# Variants of a nanobody against excinuclease ABC subunit C

The target is excinuclease ABC subunit C from Pontibacter, possibly a single domain of it: MQVHEPHYFVYIFGDQPREDVEIGIAGNLQHLAHTKEAPAPHKAPPAKLVYYEHYKVEDEALNRERQLRDGTRDATYQLIESMNPNWLDLSDTLED

The starting nanobody, numbered sequentially along its chain: EVQLVESGGGLVQPGGSLTLSCAASGSISSFATMAWYRQAPGKKRELVAGILLNGITNYMDSVKGRFTISRDNAKNSVYLQMNSLRAEDTAVYYCAAGYGPFVNFDYWGQGTLVTVSS

Predicted structure:
Amino acid sequence: MQVHEPHYFVYIFGDQPREDVEIGIAGNLQHLAHTKEAPAPHKAPPAKLVYYEHYKVEDEALNRERQLRDGTRDATYQLIESMNPNWLDLSDTLED
Amino acid sequence: EVQLVESGGGLVQPGGSLTLSCAASGSISSFATMAWYRQAPGKKRELVAGILLNGITNYMDSVKGRFTISRDNAKNSVYLQMNSLRAEDTAVYYCAAGYGPFVNFDYWGQGTLVTVSS
């Protein structure tokens, strides 16, 4: 039996470059990303995982999420583009 | 618990080459990112190169065209091919791995020394 370590992800979902994004926090980012790929009964929020960070301590993740939400849209786009300039779906960088 | 073990460091002349290797043990899943950092005496630790599970890479500007990062996901291993080495590449090189795609890495190796000297 293995002891699972805590996982806290600060994420950004998007669609087209430099359009609307959704910033949030999740404990199981792979499950959340998979859930967003499923059909929705109405207009869905952005579903492509374009950026994320991992933390072992919840307070660190919460502080980072607040920092991102307090930033400008342009700062958010620059952050995404610093590692993911083409706004590719990063969900395939997550392990099952 | 996860352990990262680096190898391949050593003494090399300017213009020479080295390959660094890092193997991760104790993990039951693949990391989102594996990376190499370096720290010269009296300097801040800096990202040299990183590679995501899907193959996307990132390099610091001073090593682009000279260094190549690669990974073998089946072996949970990451490699750094260093060519055209210069004196300023002298540093302790650290393997890093984590579940995020950026600089917030969860696991670090103990480091391997690379010395570039005439």

Every structure and effect on binding described here comes from computation, not from measurement.

## Variant 1

In the binder's CDR3, G100 grazes target Y52 and H54, and P101 rests against target Y52. What do G100->L and P101->K do together?

Prediction: The variant ranks worse than the start, which remains the working design. It cannot be placed reliably on the target, so no contacts explain the loss. Crowding by the larger side chains is one possibility.

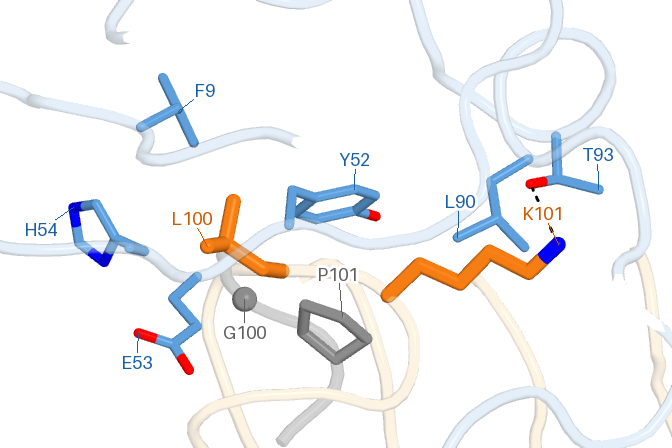
G100->L and P101->K, with old side chains gray, new ones orange, and target residues, including Y52 and H54, blue. These views use one predicted model apiece and draw its polar contacts as dashes; the text follows the consensus of the predictions, so the two can differ.

## Variant 2

CDR3 residue Y99 lies against target H7 and H54, P101 against target Y52, and F102 against target M83. How does the binder fare with Y99->K, P101->W and F102->L?

Prediction: Computed binding goes down, and the changes are dropped. No dependable complex emerges, so the cause is unclear and no single change can be blamed.

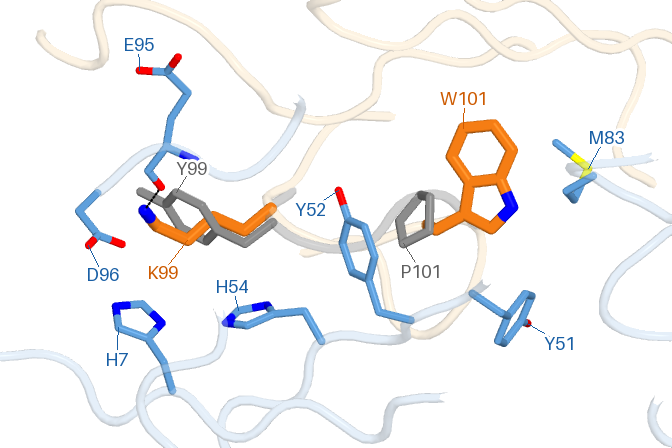
Y99->K and P101->W beside target H7, Y52, H54 and M83.

## Variant 3

Binder Y107, at the end of CDR3, hydrogen-bonds to target E5. What is the effect of Y107->D?

Prediction: This change is expected to reduce affinity, so Y107 stays. The bound arrangement is uncertain, but a short, negative aspartate is plausibly a poor partner for a negative glutamate.

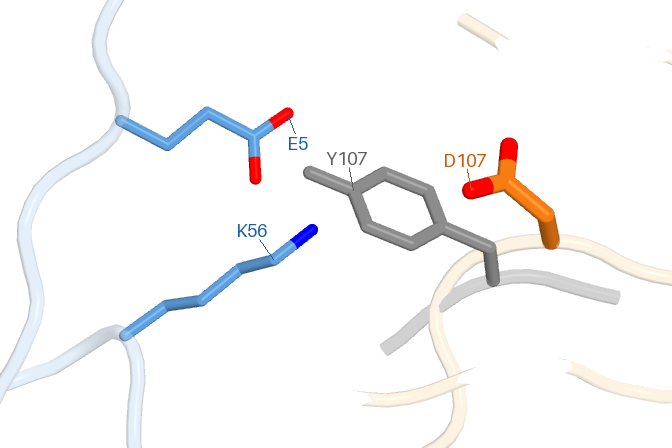
Y107->D with target E5 and K56.

## Variant 4

In CDR2, L52 touches target T93, while N58 has no lasting partner. In CDR3, F102 touches target M83. What follows from L52->M, N58->R and F102->P?

Prediction: The variant is predicted to bind worse, and the start is kept. Its position on the target is unresolved. Proline may restrict the CDR3 backbone unfavorably, though either CDR2 change could also be responsible.

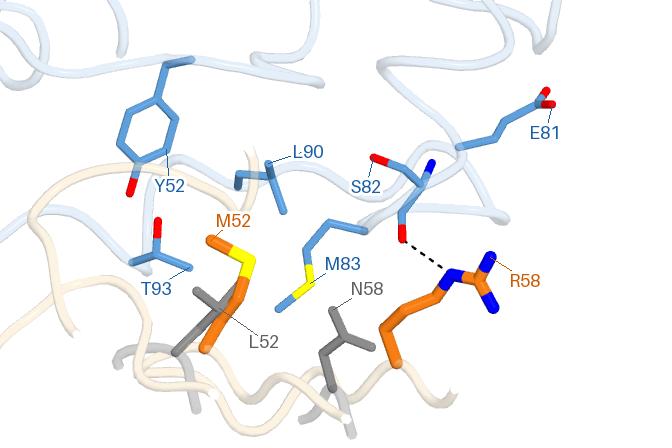
L52->M and N58->R near target S82, M83, L90 and T93.

## Variant 5

CDR2 residue L53 sits against target T93. What happens with L53->R?

Prediction: Computed binding goes up, and R53 enters the working design. The arginine keeps the contact with target T93, reaches E95, and hydrogen-bonds to the backbone of T93 and L94. A long, positive hydrogen-bond donor probably suits the target's acidic tail better than leucine, whose side chain offers only nonpolar contact.

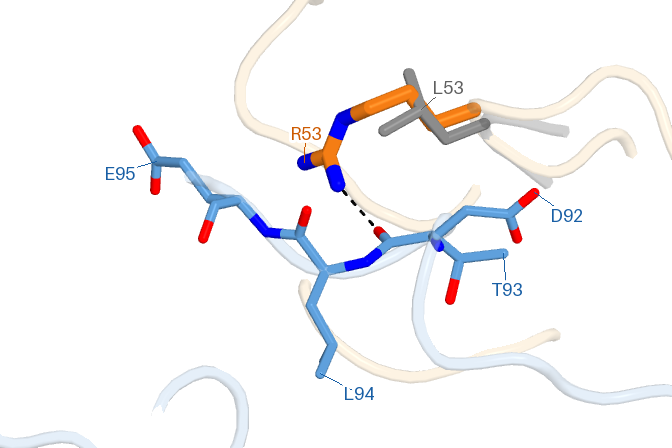
L53->R alongside target D92, T93, L94 and E95.

## Variant 6

In the working design, CDR3 residue P101 contacts target Y52, M83 and L90, and binder V103 contacts target E53. How do P101->L and V103->T affect binding?

Prediction: The pair is expected to enhance affinity greatly, and both changes are carried forward. Binder L101 keeps proline's partners and adds target Y51, while T103 now meets target M83 instead of E53. Leucine may fit this aromatic and aliphatic patch more fully, but this variant alone cannot divide the credit.

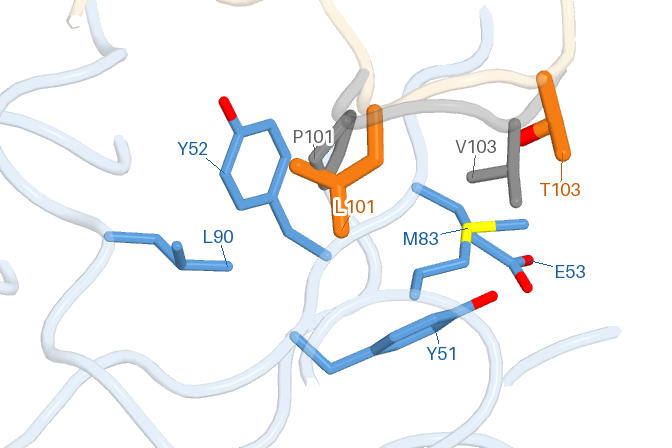
P101->L and V103->T among target Y51, Y52, E53, M83 and L90.

## Variant 7

Binder T103 leans on target M83. What does the reversal T103->V do with L101 still in place?

Prediction: It ranks worse, so threonine stays. Valine returns to target E53 and gives up M83. This isolates a contribution from threonine, and since the two side chains are similar in size, its hydroxyl may be what favors a better loop position.

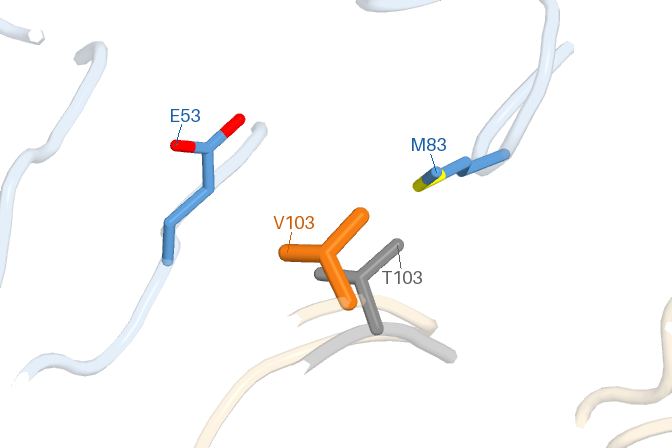
T103->V with target E53 and M83.

## Variant 8

CDR2 residue N54 hydrogen-bonds to target D92 and nestles against D92 and T93. What comes of N54->D?

Prediction: Computed binding goes down sharply, and N54 is retained. Aspartate still touches target T93 but loses its hold on D92. The shape hardly changes, so the likely cause is chemical: an amide that donates a hydrogen bond becomes a carboxylate facing another negative charge.

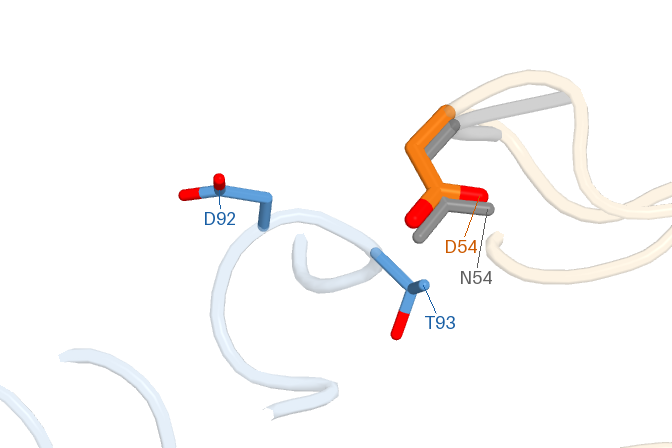
N54->D next to target D92 and T93.

## Variant 9

Binder R53 contacts target T93 and E95, hydrogen-bonds to the L94 backbone and, in the working design, forms a salt bridge with D96. Binder N54 bonds to target D92 and touches T93. How do R53->Y and N54->V fare?

Prediction: The variant is predicted to bind far worse and is set aside. No trustworthy placement is found. Removing both the positive charge and the amide probably weakens CDR2's grip on the acidic tail.

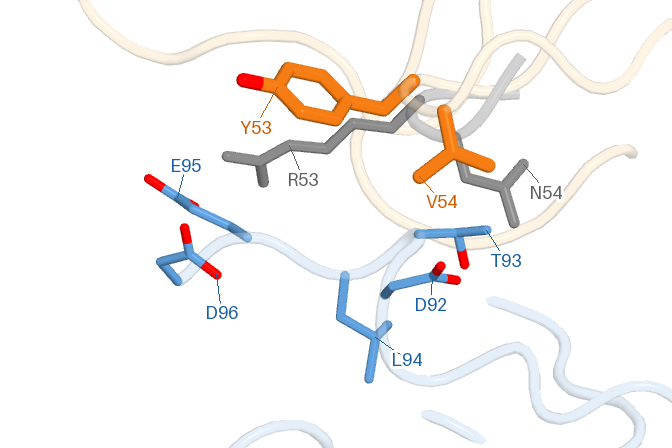
R53->Y and N54->V, with the variant laid onto the earlier design's pose beside target D92 through D96.

## Variant 10

CDR3 residue F102 now only brushes target M83. What is the result of F102->G?

Prediction: The variant ranks about the same, and the working design keeps F102. Glycine lies at the edge of contact with target Y51, Y52 and E53. Binder L101 gains a backbone-to-backbone hydrogen bond with target Y52, N58 reaches target M83, and D106 trades target K56 for a hydrogen bond to H54. Meanwhile, binder Y99 and T103 lose target H7 and M83, respectively. Gains and losses seem to cancel.

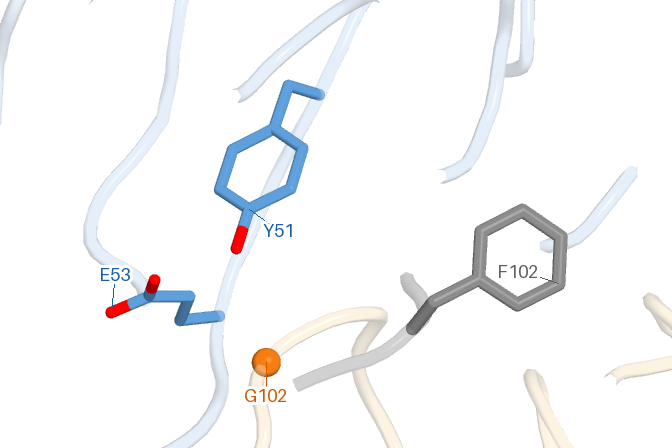
F102->G near target Y51 and E53, with the old binder laid onto the new pose.

## Variant 11

CDR1 residue S30 touches target E95. In CDR3, F102 skims target M83, and N104 hydrogen-bonds to the backbone of target H54. What do S30->Y, F102->Y and N104->I do?

Prediction: They are expected to reduce affinity greatly, and none is kept. Binder Y30, Y102 and I104 rest on target E95, M83 and Y55, respectively. Binder D106 gains a hydrogen bond to target H54, but L101 loses target M83. Isoleucine cannot reproduce asparagine's side-chain hydrogen bonding, a plausible cost, though the new tyrosines may share the blame.

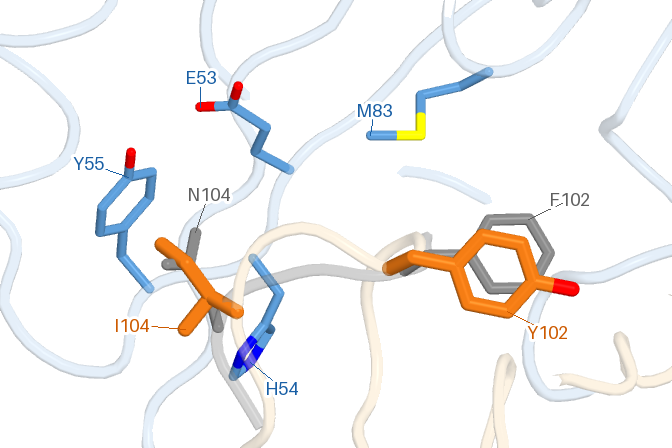
N104->I and F102->Y with target E53, H54, Y55 and M83.

## Variant 12

Binder L52 contacts target T93, N54 bonds to target D92, and G100 lightly touches target Y52 and H54. Where do L52->I, N54->D and G100->M leave the design?

Prediction: It ranks far worse, so the working design stands. The complex is too uncertain to read contacts from. N54->D was very costly alone and could account for the drop, which leaves little to conclude about the other changes.

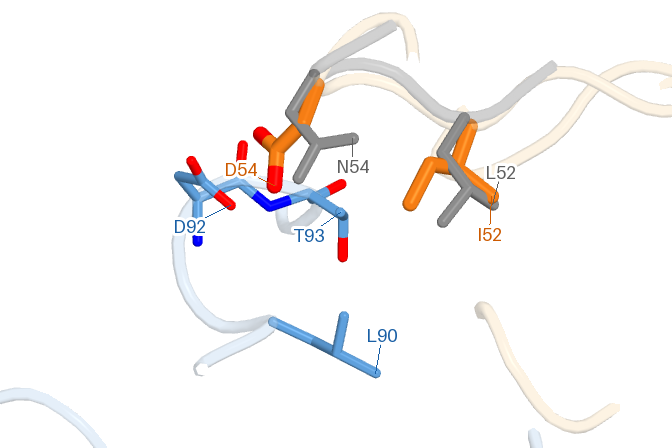
N54->D and L52->I near target L90, D92 and T93, with the variant laid onto the earlier design's pose.

## Variant 13

CDR3 residue D106 lies against target K56. What does D106->Q do?

Prediction: Computed binding is essentially unchanged, and D106 stays. Glutamine touches target H54 as well as K56, while binder A32 loses target Y52. A negative charge appears unnecessary here, despite the neighboring lysine.

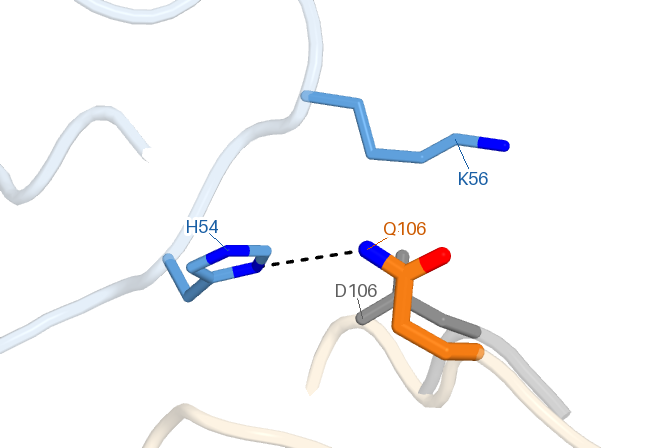
D106->Q beside target H54 and K56.

## Variant 14

Binder N58 has no stable target contact, L101 sits among target Y51, Y52, M83 and L90, and F102 grazes target M83. How does the combination N58->V, L101->V and F102->G compare?

Prediction: It is predicted to bind better and becomes the working design. Binder V58 settles against target M83. Binder V101 and G102 both form backbone-to-backbone hydrogen bonds with target Y52, and V101 still touches target Y52, M83 and L90. Binder D106 gains a hydrogen bond to target H54, while Y99 loses target H7 and T103 loses target M83.

Smaller side chains may let CDR3 pair with the target strand. Since F102->G alone was neutral, the gain probably requires one or both valines.

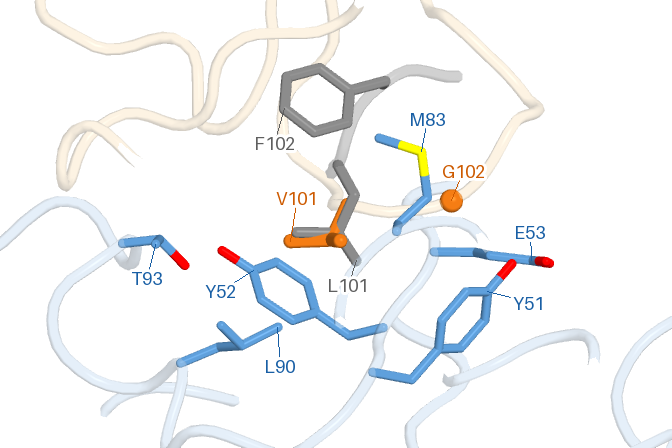
L101->V and F102->G with target Y51, Y52, E53, M83 and L90.

## Variant 15

Binder N54 hydrogen-bonds to target D92, V58 contacts target M83, and Y99 contacts target H54. What follows from N54->L, V58->W and Y99->K?

Prediction: The variant ranks worse and is not adopted. Leucine touches target D92 and T93 without the hydrogen bond, and tryptophan stays on target M83. Lysine meets target H7 and H54 and forms a salt bridge with E95. Binder R53 loses target E95, while T103 regains target M83. The missing bond to D92 may outweigh the new salt bridge, although the changes are not tested separately.

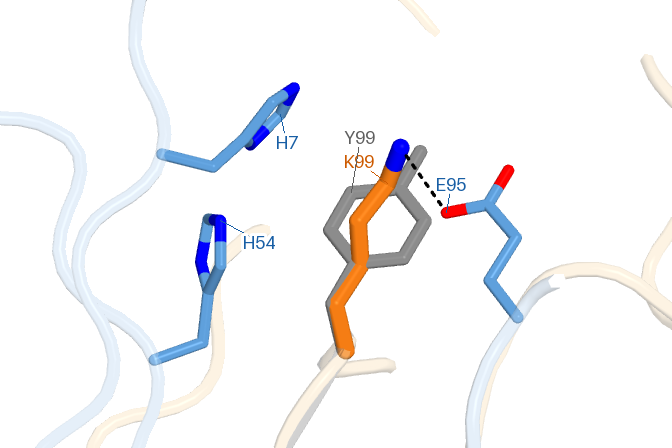
Y99->K with target H7, H54 and E95.

## Variant 16

CDR1 residue A32 rests on target Y52. In CDR2, I56 and V58 rest on target L88 and M83, respectively. What happens with A32->G, I56->N and V58->N?

Prediction: Computed binding goes down steeply, and the working design is unchanged. Binder G32 scarcely reaches target Y52 and T93, and N56 has only a faint contact with target L88. Binder N58 hydrogen-bonds to the backbone of target M83 and touches M83 and P85. That bond apparently cannot repay the nonpolar contact given up across these positions.

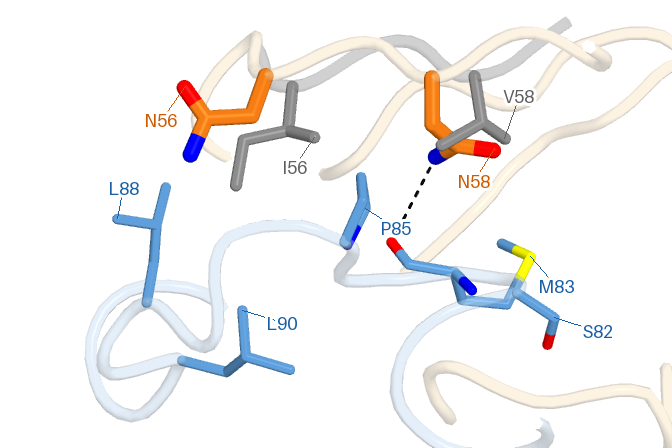
V58->N and I56->N near target M83, P85 and L88.

## What the predictions favor

The best design overall is variant 14, which ranks far better than the start and has a confidently modelled interface. It carries L53->R, N58->V, P101->V, F102->G and V103->T.

Its sequence: EVQLVESGGGLVQPGGSLTLSCAASGSISSFATMAWYRQAPGKKRELVAGILRNGITVYMDSVKGRFTISRDNAKNSVYLQMNSLRAEDTAVYYCAAGYGVGTNFDYWGQGTLVTVSS

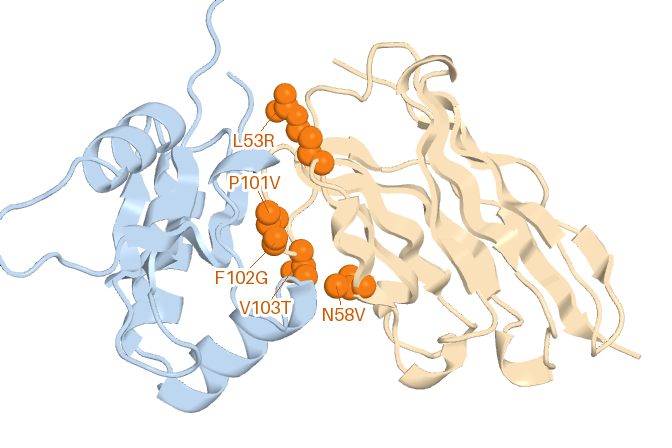
The whole final complex, with the target pale blue, the binder pale orange, and side chains that differ from the start as orange spheres.

Along the target's acidic tail, D92 to D96, the predictions favor hydrogen-bond donors in CDR2: arginine at binder position 53 to reach the backbone, and asparagine at 54 to meet target D92. Single changes support both, and every variant that replaces N54 ranks lower.

Over target Y52, M83, L88 and L90, they favor modest nonpolar side chains: binder A32, I56, V58, and valine or leucine at 101. Glycine at binder position 102 is neutral alone but accompanies backbone pairing with target Y52, and binder N104 bonds to the same strand at H54. Apart from the glycine, these preferences rest on combined changes and are less certain. Threonine outranks valine at binder position 103, though that comparison precedes the loss of its contact with target M83. Binder position 106 accepts either aspartate or glutamine.

The predictions argue against aspartate at binder positions 54 and 107. More tentatively, they disfavor large side chains at 100, lysine at 99, lysine or tryptophan at 101, loss of the amide at 104, and thinning the nonpolar contacts at 32, 56 and 58 together.